Interviewer: The target is TsaE, a tRNA threonylcarbamoyladenosine biosynthesis protein from Verrucomicrobiota: MSILEELKAGICTGSAEETEALGARLAQALPDDVALALSGDLGSGKTTLVRGIAHGLGIRKSVTSPTYNIYTIYQGRRQLVHMDAYRLSDAHELDTLSIAEFLASPFLIAVEWPEHIPGFFEDYPCYSIELKLLEDHRHHLKLVQD

The starting minibinder has 91 residues: DDPDAFPYLEIRRVRRDGKSYFAAEIEDEDGDSYYFIFDARTADAVEIYDADDDGDLEDFFEILDPDPSNLKKLVRRIKREYRKLLRRLRR

In silico complex, binder last:
Amino acid sequence: MSILEELKAGICTGSAEETEALGARLAQALPDDVALALSGDLGSGKTTLVRGIAHGLGIRKSVTSPTYNIYTIYQGRRQLVHMDAYRLSDAHELDTLSIAEFLASPFLIAVEWPEHIPGFFEDYPCYSIELKLLEDHRHHLKLVQD
Amino acid sequence: DDPDAFPYLEIRRVRRDGKSYFAAEIEDEDGDSYYFIFDARTADAVEIYDADDDGDLEDFFEILDPDPSNLKKLVRRIKREYRKLLRRLRR
Repeated sequence: MSILEELKAGICTGSAEETEALGARLAQALPDDVALALSGDLGSGKTTLVRGIAHGLGIRKSVTSPTYNIYTIYQGRRQLVHMDAYRLSDAHELDTLSIAEFLASPFLIAVEWPEHIPGFFEDYPCYSIELKLLEDHRHHLKLVQD
Repeated sequence: DDPDAFPYLEIRRVRRDGKSYFAAEIEDEDGDSYYFIFDARTADAVEIYDADDDGDLEDFFEILDPDPSNLKKLVRRIKREYRKLLRRLRR
């Protein structure tokens, strides 16, 4: 069963290492030139999953939360663009992001807090994952759009 | 050695002496890091810092919340300044 089929059913992870391993599997399974929308509250594992994706792409630079960055670009087997829209306002930001000028196929765009920039995803095929921190401190990850 | 391929690129909005800038951090293939500073209104290139020798961005600038206003003017200039740096480093 592919990781995408497993994620449609939902996966629980019990540690950051398990979530990173899931991210590395996901990096191998996603098609080229897509966006990955990561929804969930603080502490739900979004940045941990992206760190796993980066590891799966052969990126050695440490992935940290990009909350104060407009975006961060890494190069591995694919280009990884990592965005955190938490502090972005919806108003004029779509017109000014200009991410397309930096994109180099094959790429993956990972967006945390995607609900703050919904129009962004009209330009890219998009996979959406919902992440939750459970009461027992496990994380639940579910692919809700592909 | 593709000059359009960035090993690492990070863009932030920053302020110094009441004036706003974009700071682009770029790592080259050897892992050496540089800050390229651009005026946020005009997109003019202002300064280049060697992050390993000159200090961290926070030593010279206040880090602002993300604001991509006028970033469109900047994109080609970031690429141009990076290509200029790569040509100097290869000599």

Where do they meet?

Designer: The binder's first strand pairs with the target strand around Ile73. A binder loop carrying Pro66 lies against target Tyr68 and Arg87, and the following helix meets target Glu101 and Phe102. Every structure is predicted, and every binding verdict comes from scoring those interfaces, not from measurement.

Interviewer: Each step alters the parent, the best binder so far. What does Arg12→Ser + Ile63→Met do?

Designer: It is predicted to weaken binding greatly. In the parent, Arg12 hydrogen-bonds to target Asn69 and Ile63 rests on target Tyr68. Serine may be too short to reach, but the variant has no reliable placement to inspect.

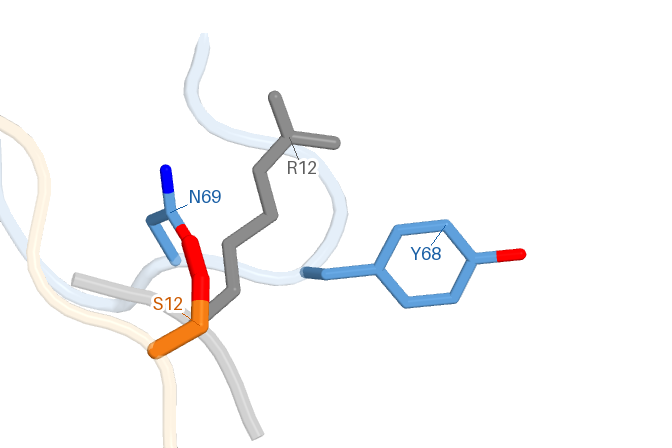
Arg12→Ser, with the old side chain gray, the new one orange, and target Tyr68 and Asn69 blue. Only one of the repeated predictions is pictured each time, with dashes for its possible hydrogen bonds; the text goes by what most predictions agree on, which may be fewer bonds.

Interviewer: And Ile11→Trp + Asp65→Tyr + Ile78→Tyr?

Designer: A large predicted loss, with uncertain docking. The parent's Ile11 sits against target Tyr71 and Phe102, Asp65 forms a salt bridge with target Arg87, and Ile78 grazes target Phe102. The added rings may overcrowd the interface.

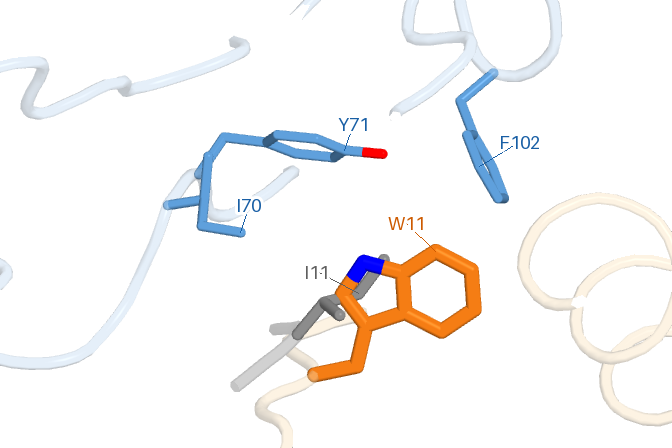
Ile11→Trp beside target Ile70, Tyr71 and Phe102.

Interviewer: What about Leu9→Phe + Pro66→Glu?

Designer: Predicted binding is sharply reduced, and no dependable arrangement emerges. The parent's Leu9 touches target Ile73 and Phe102, while Pro66 nestles among target Tyr68, Ile70 and Leu88. Those largely nonpolar surfaces may resist extra bulk or charge.

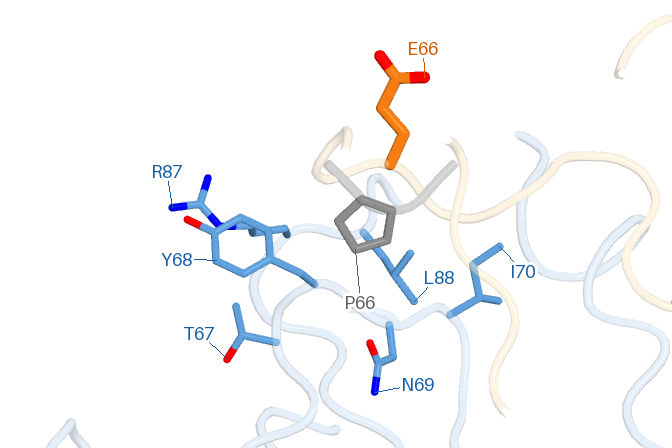
Pro66→Glu, overlaid on the parent's pose, near target Tyr68, Ile70, Arg87 and Leu88.

Interviewer: Val75→Tyr + Ile78→Val?

Designer: Far inferior by the score, with the binder's position unresolved. The parent's Val75 fits against target Glu101 and Phe102, where tyrosine may be too large, though the other swap could contribute.

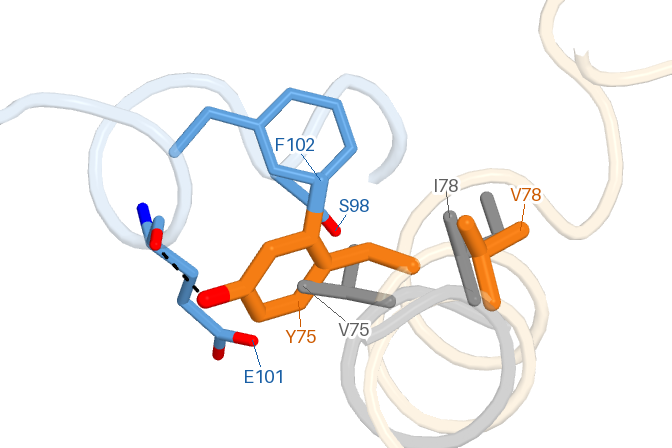
Val75→Tyr + Ile78→Val near target Ser98, Glu101 and Phe102.

Interviewer: How does Tyr8→Trp + Phe22→Tyr fare?

Designer: It is predicted to be deleterious. The parent's Tyr8 lies across target Lys61, Thr72 and Tyr74, and Phe22 meets target Ile70. Tryptophan may fit that strand surface poorly, but the modelled complex is too uncertain to tell.

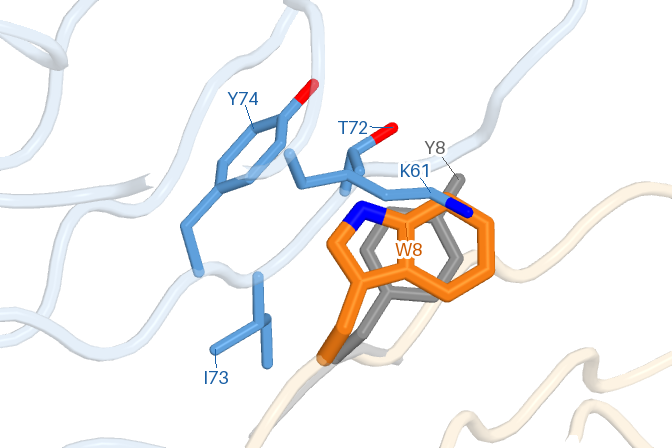
Tyr8→Trp beside target Lys61, Thr72 and Tyr74.

Interviewer: And Pro7→Asn + Asp65→Leu?

Designer: A large predicted gain, making this the parent. Binder position 7 keeps its backbone hydrogen bond to target Gln75. Leu65 gives up the salt bridge and instead rests against target Tyr68 and Arg87. Leucine may suit the ring and the arginine's hydrocarbon stretch, while removing proline may relax the strand. Neither swap is tested alone.

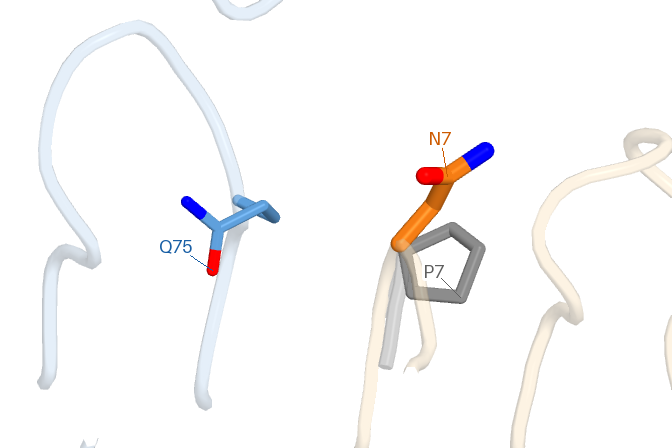
Pro7→Asn opposite target Gln75.

Interviewer: What comes of Arg12→Leu + Leu71→Lys?

Designer: Predicted binding falls steeply, and the binder cannot be placed reliably. Leucine cannot reproduce a side-chain hydrogen bond to target Asn69, and lysine puts charge where the parent's Leu71 brushes target Ile70 and Tyr71. Either could be costly.

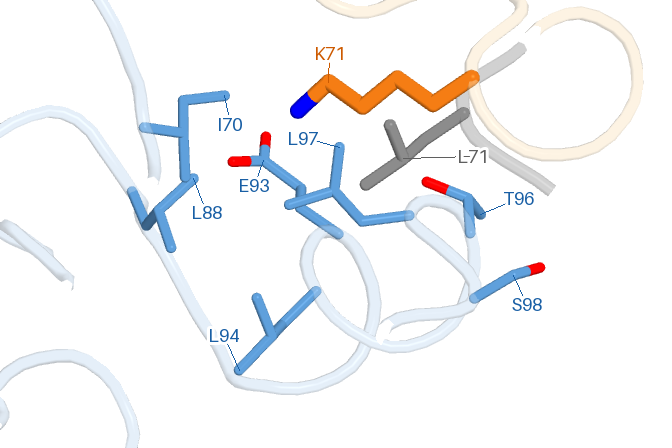
Leu71→Lys near target Ile70, Leu88, Thr96 and Leu97.

Interviewer: Leu71→Ala + Lys79→Arg?

Designer: This step is inferior by the score. The parent's Lys79 makes a salt bridge with target Glu101 and hydrogen-bonds to its backbone, whereas arginine only skims it. Binder Ala71 hardly reaches target Thr96 and Leu97. Losing the lysine's bonds is a plausible cause.

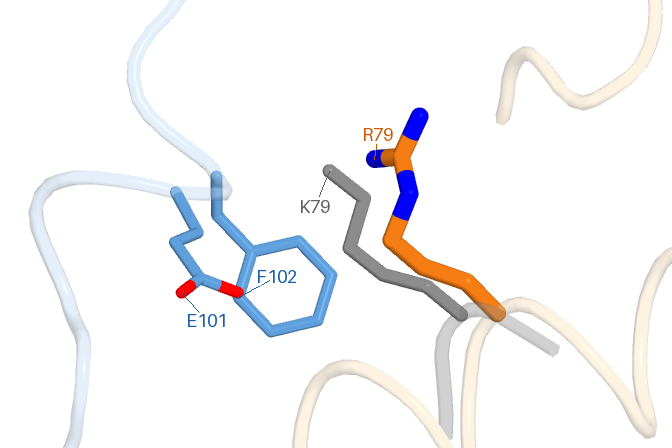
Lys79→Arg beside target Glu101 and Phe102.

Interviewer: And Leu71→Gln + Lys79→Gln?

Designer: That is predicted to be strongly deleterious. Gln71 reaches target Leu97, but uncharged Gln79 loses the bonds to target Glu101, retaining only contact with target Phe102. Binder Ile11 also loses its backbone hydrogen bonds, so the cause is hard to assign.

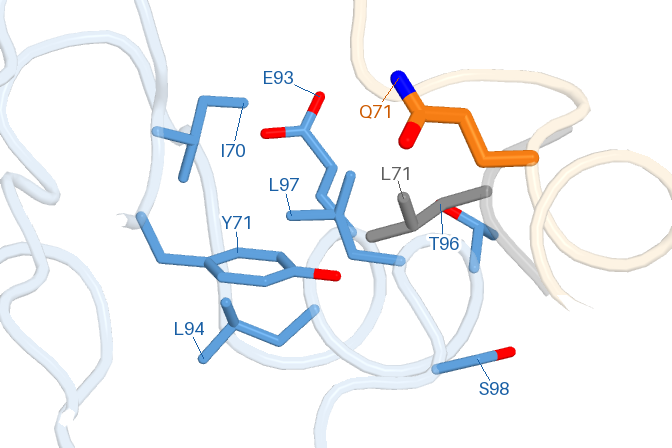
Leu71→Gln near target Ile70, Tyr71, Thr96 and Leu97.

Interviewer: What about Tyr8→Asn + Lys72→Arg + Lys79→Arg?

Designer: A large predicted loss. The smaller Asn8 keeps target Tyr74 but lets go of target Lys61 and Thr72, and Arg79 again fails to bond with target Glu101. Arg72's new contacts with target Asp95 and Ser98 apparently cannot compensate.

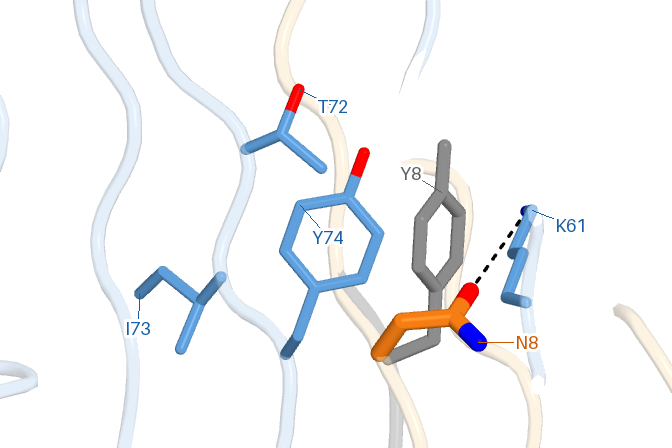
Tyr8→Asn beside target Lys61, Thr72 and Tyr74.

Interviewer: Glu10→Asn + Asp28→Thr?

Designer: Predicted binding is improved, and both swaps carry forward. Asn10 stays against target Asn69 and adds target Thr72, perhaps because a short, neutral amide suits these polar neighbours. Binder position 28 has no persistent target contact either way.

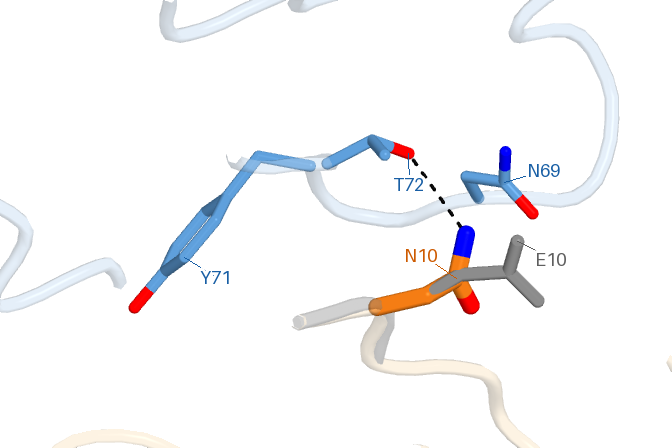
Glu10→Asn near target Asn69, Tyr71 and Thr72.

Interviewer: How about Phe22→Tyr + Arg41→Asp + Leu64→Glu?

Designer: It is predicted to be roughly neutral, so the parent stays. Either ring at position 22 meets target Ile70, position 41 stays off the interface, and position 64 merely grazes target Tyr68. This hints that Trp8 was the problem when Tyr22 appeared earlier.

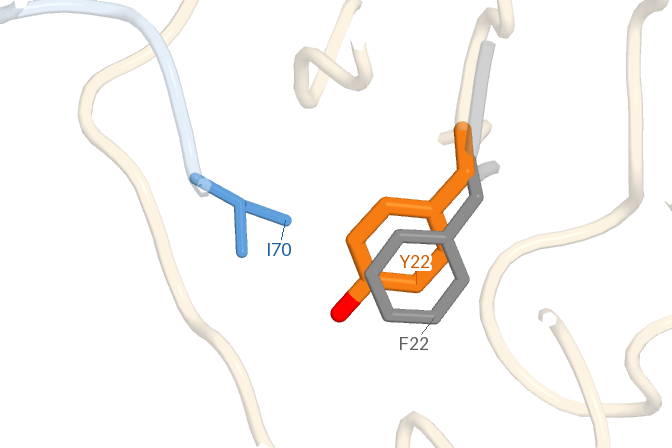
Phe22→Tyr beside target Ile70.

Interviewer: And Tyr49→Phe + Pro68→Ile + Leu71→Tyr?

Designer: Together they are predicted to strengthen binding, giving a new parent. Where Pro68 touched target Leu88, Ile68 meets target Glu93, Thr96 and Leu97. Binder Tyr71 also covers the latter two, replacing leucine's glancing contacts, while Phe49 stays off the interface. Better coverage of this target helix may outweigh the loss of binder Ile11's backbone hydrogen bonds.

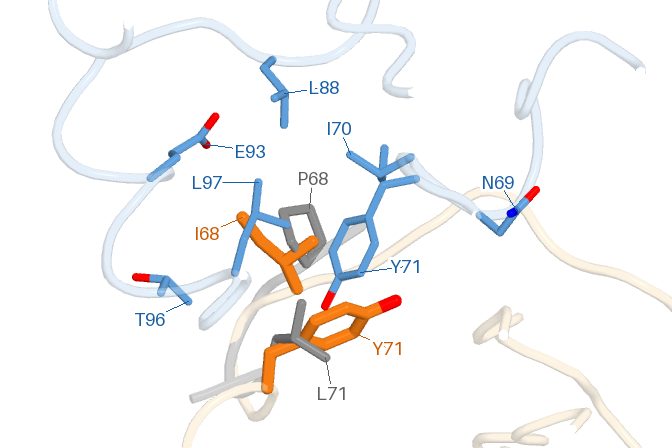
Pro68→Ile + Leu71→Tyr near target Leu88, Glu93, Thr96 and Leu97.

Interviewer: Thr28→Asp + Asp53→Glu?

Designer: Predicted binding is essentially unchanged, and the parent stands. Neither position engages the target steadily. Since reverting position 28 makes little difference, Asn10 probably accounts for that earlier gain.

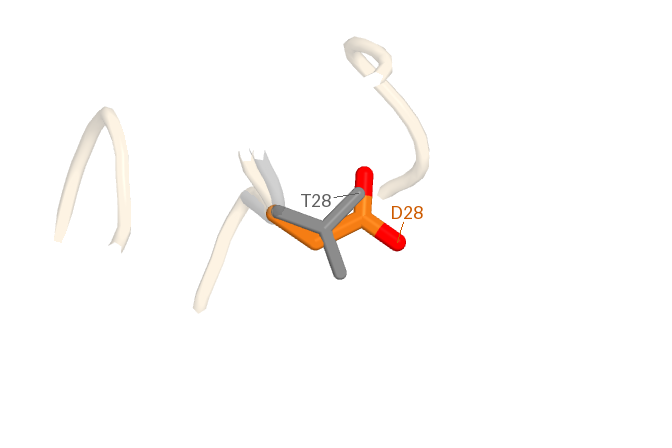
Thr28→Asp, with no target residue near enough to draw.

Interviewer: What does Phe6→Tyr + Tyr82→Ile do?

Designer: It is far inferior by the score. Binder position 6 keeps target Ile73 but trades target Phe102 for Gln75, suggesting the hydroxyl suits that nonpolar patch poorly. Binder Pro66 and Ile68 lose contacts too. Position 82 has no lasting target contact, though it could affect the binder's fold.

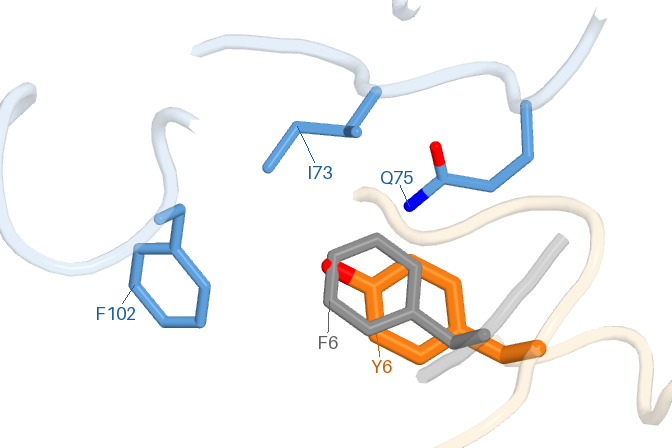
Phe6→Tyr near target Ile73, Gln75 and Phe102.

Interviewer: And Ala5→Ser + Ile78→Met?

Designer: Predicted binding is reduced. Met78 gains contact with target Phe102 and binder position 5 remains unengaged, so the contacts do not explain the loss.

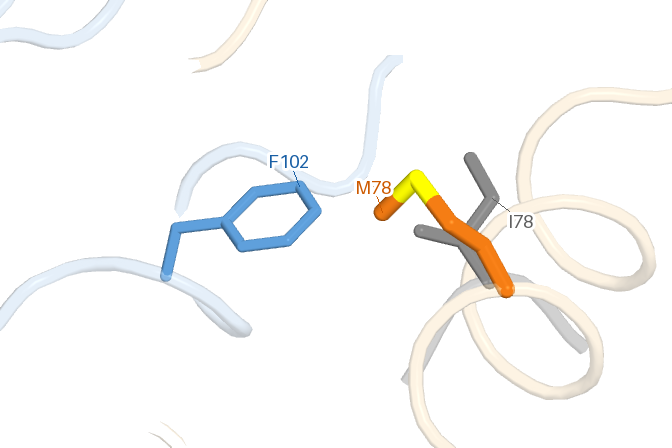
Ile78→Met beside target Phe102.

Interviewer: Which design is best overall?

Designer: The one carrying Pro7→Asn + Glu10→Asn + Asp28→Thr + Tyr49→Phe + Asp65→Leu + Pro68→Ile + Leu71→Tyr. It is far superior to the start by the score, with a confidently predicted interface. Its sequence is: DDPDAFNYLNIRRVRRDGKSYFAAEIETEDGDSYYFIFDARTADAVEIFDADDDGDLEDFFEILLPDISNYKKLVRRIKREYRKLLRRLRR

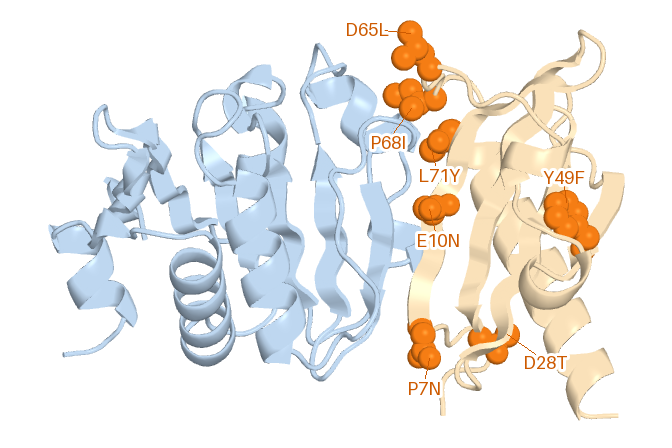
The final complex, with the target pale blue, the binder pale orange, and side chains differing from the start as orange spheres.

Interviewer: What does this target want from a binder?

Designer: The predictions favor a strand whose positions 7 and 9 pair through the backbone with target Gln75 and Ile73. Along it, they favor Tyr8 spanning target Lys61, Thr72 and Tyr74, a short amide at 10, and Arg12 beside target Asn69. Nonpolar Phe6, Leu9 and Val75 gather around target Phe102, and Lys79 holds target Glu101. Leu65 and Pro66 supply nonpolar surface near target Arg87, while binder Ile68 and Tyr71 cover target Thr96 and Leu97.

They disfavor replacing binder Tyr8, Arg12, Pro66 or Lys79, enlarging positions 9, 11 or 75, and adding a hydroxyl at 6. Because the swaps come in groups, each single-position preference remains an inference.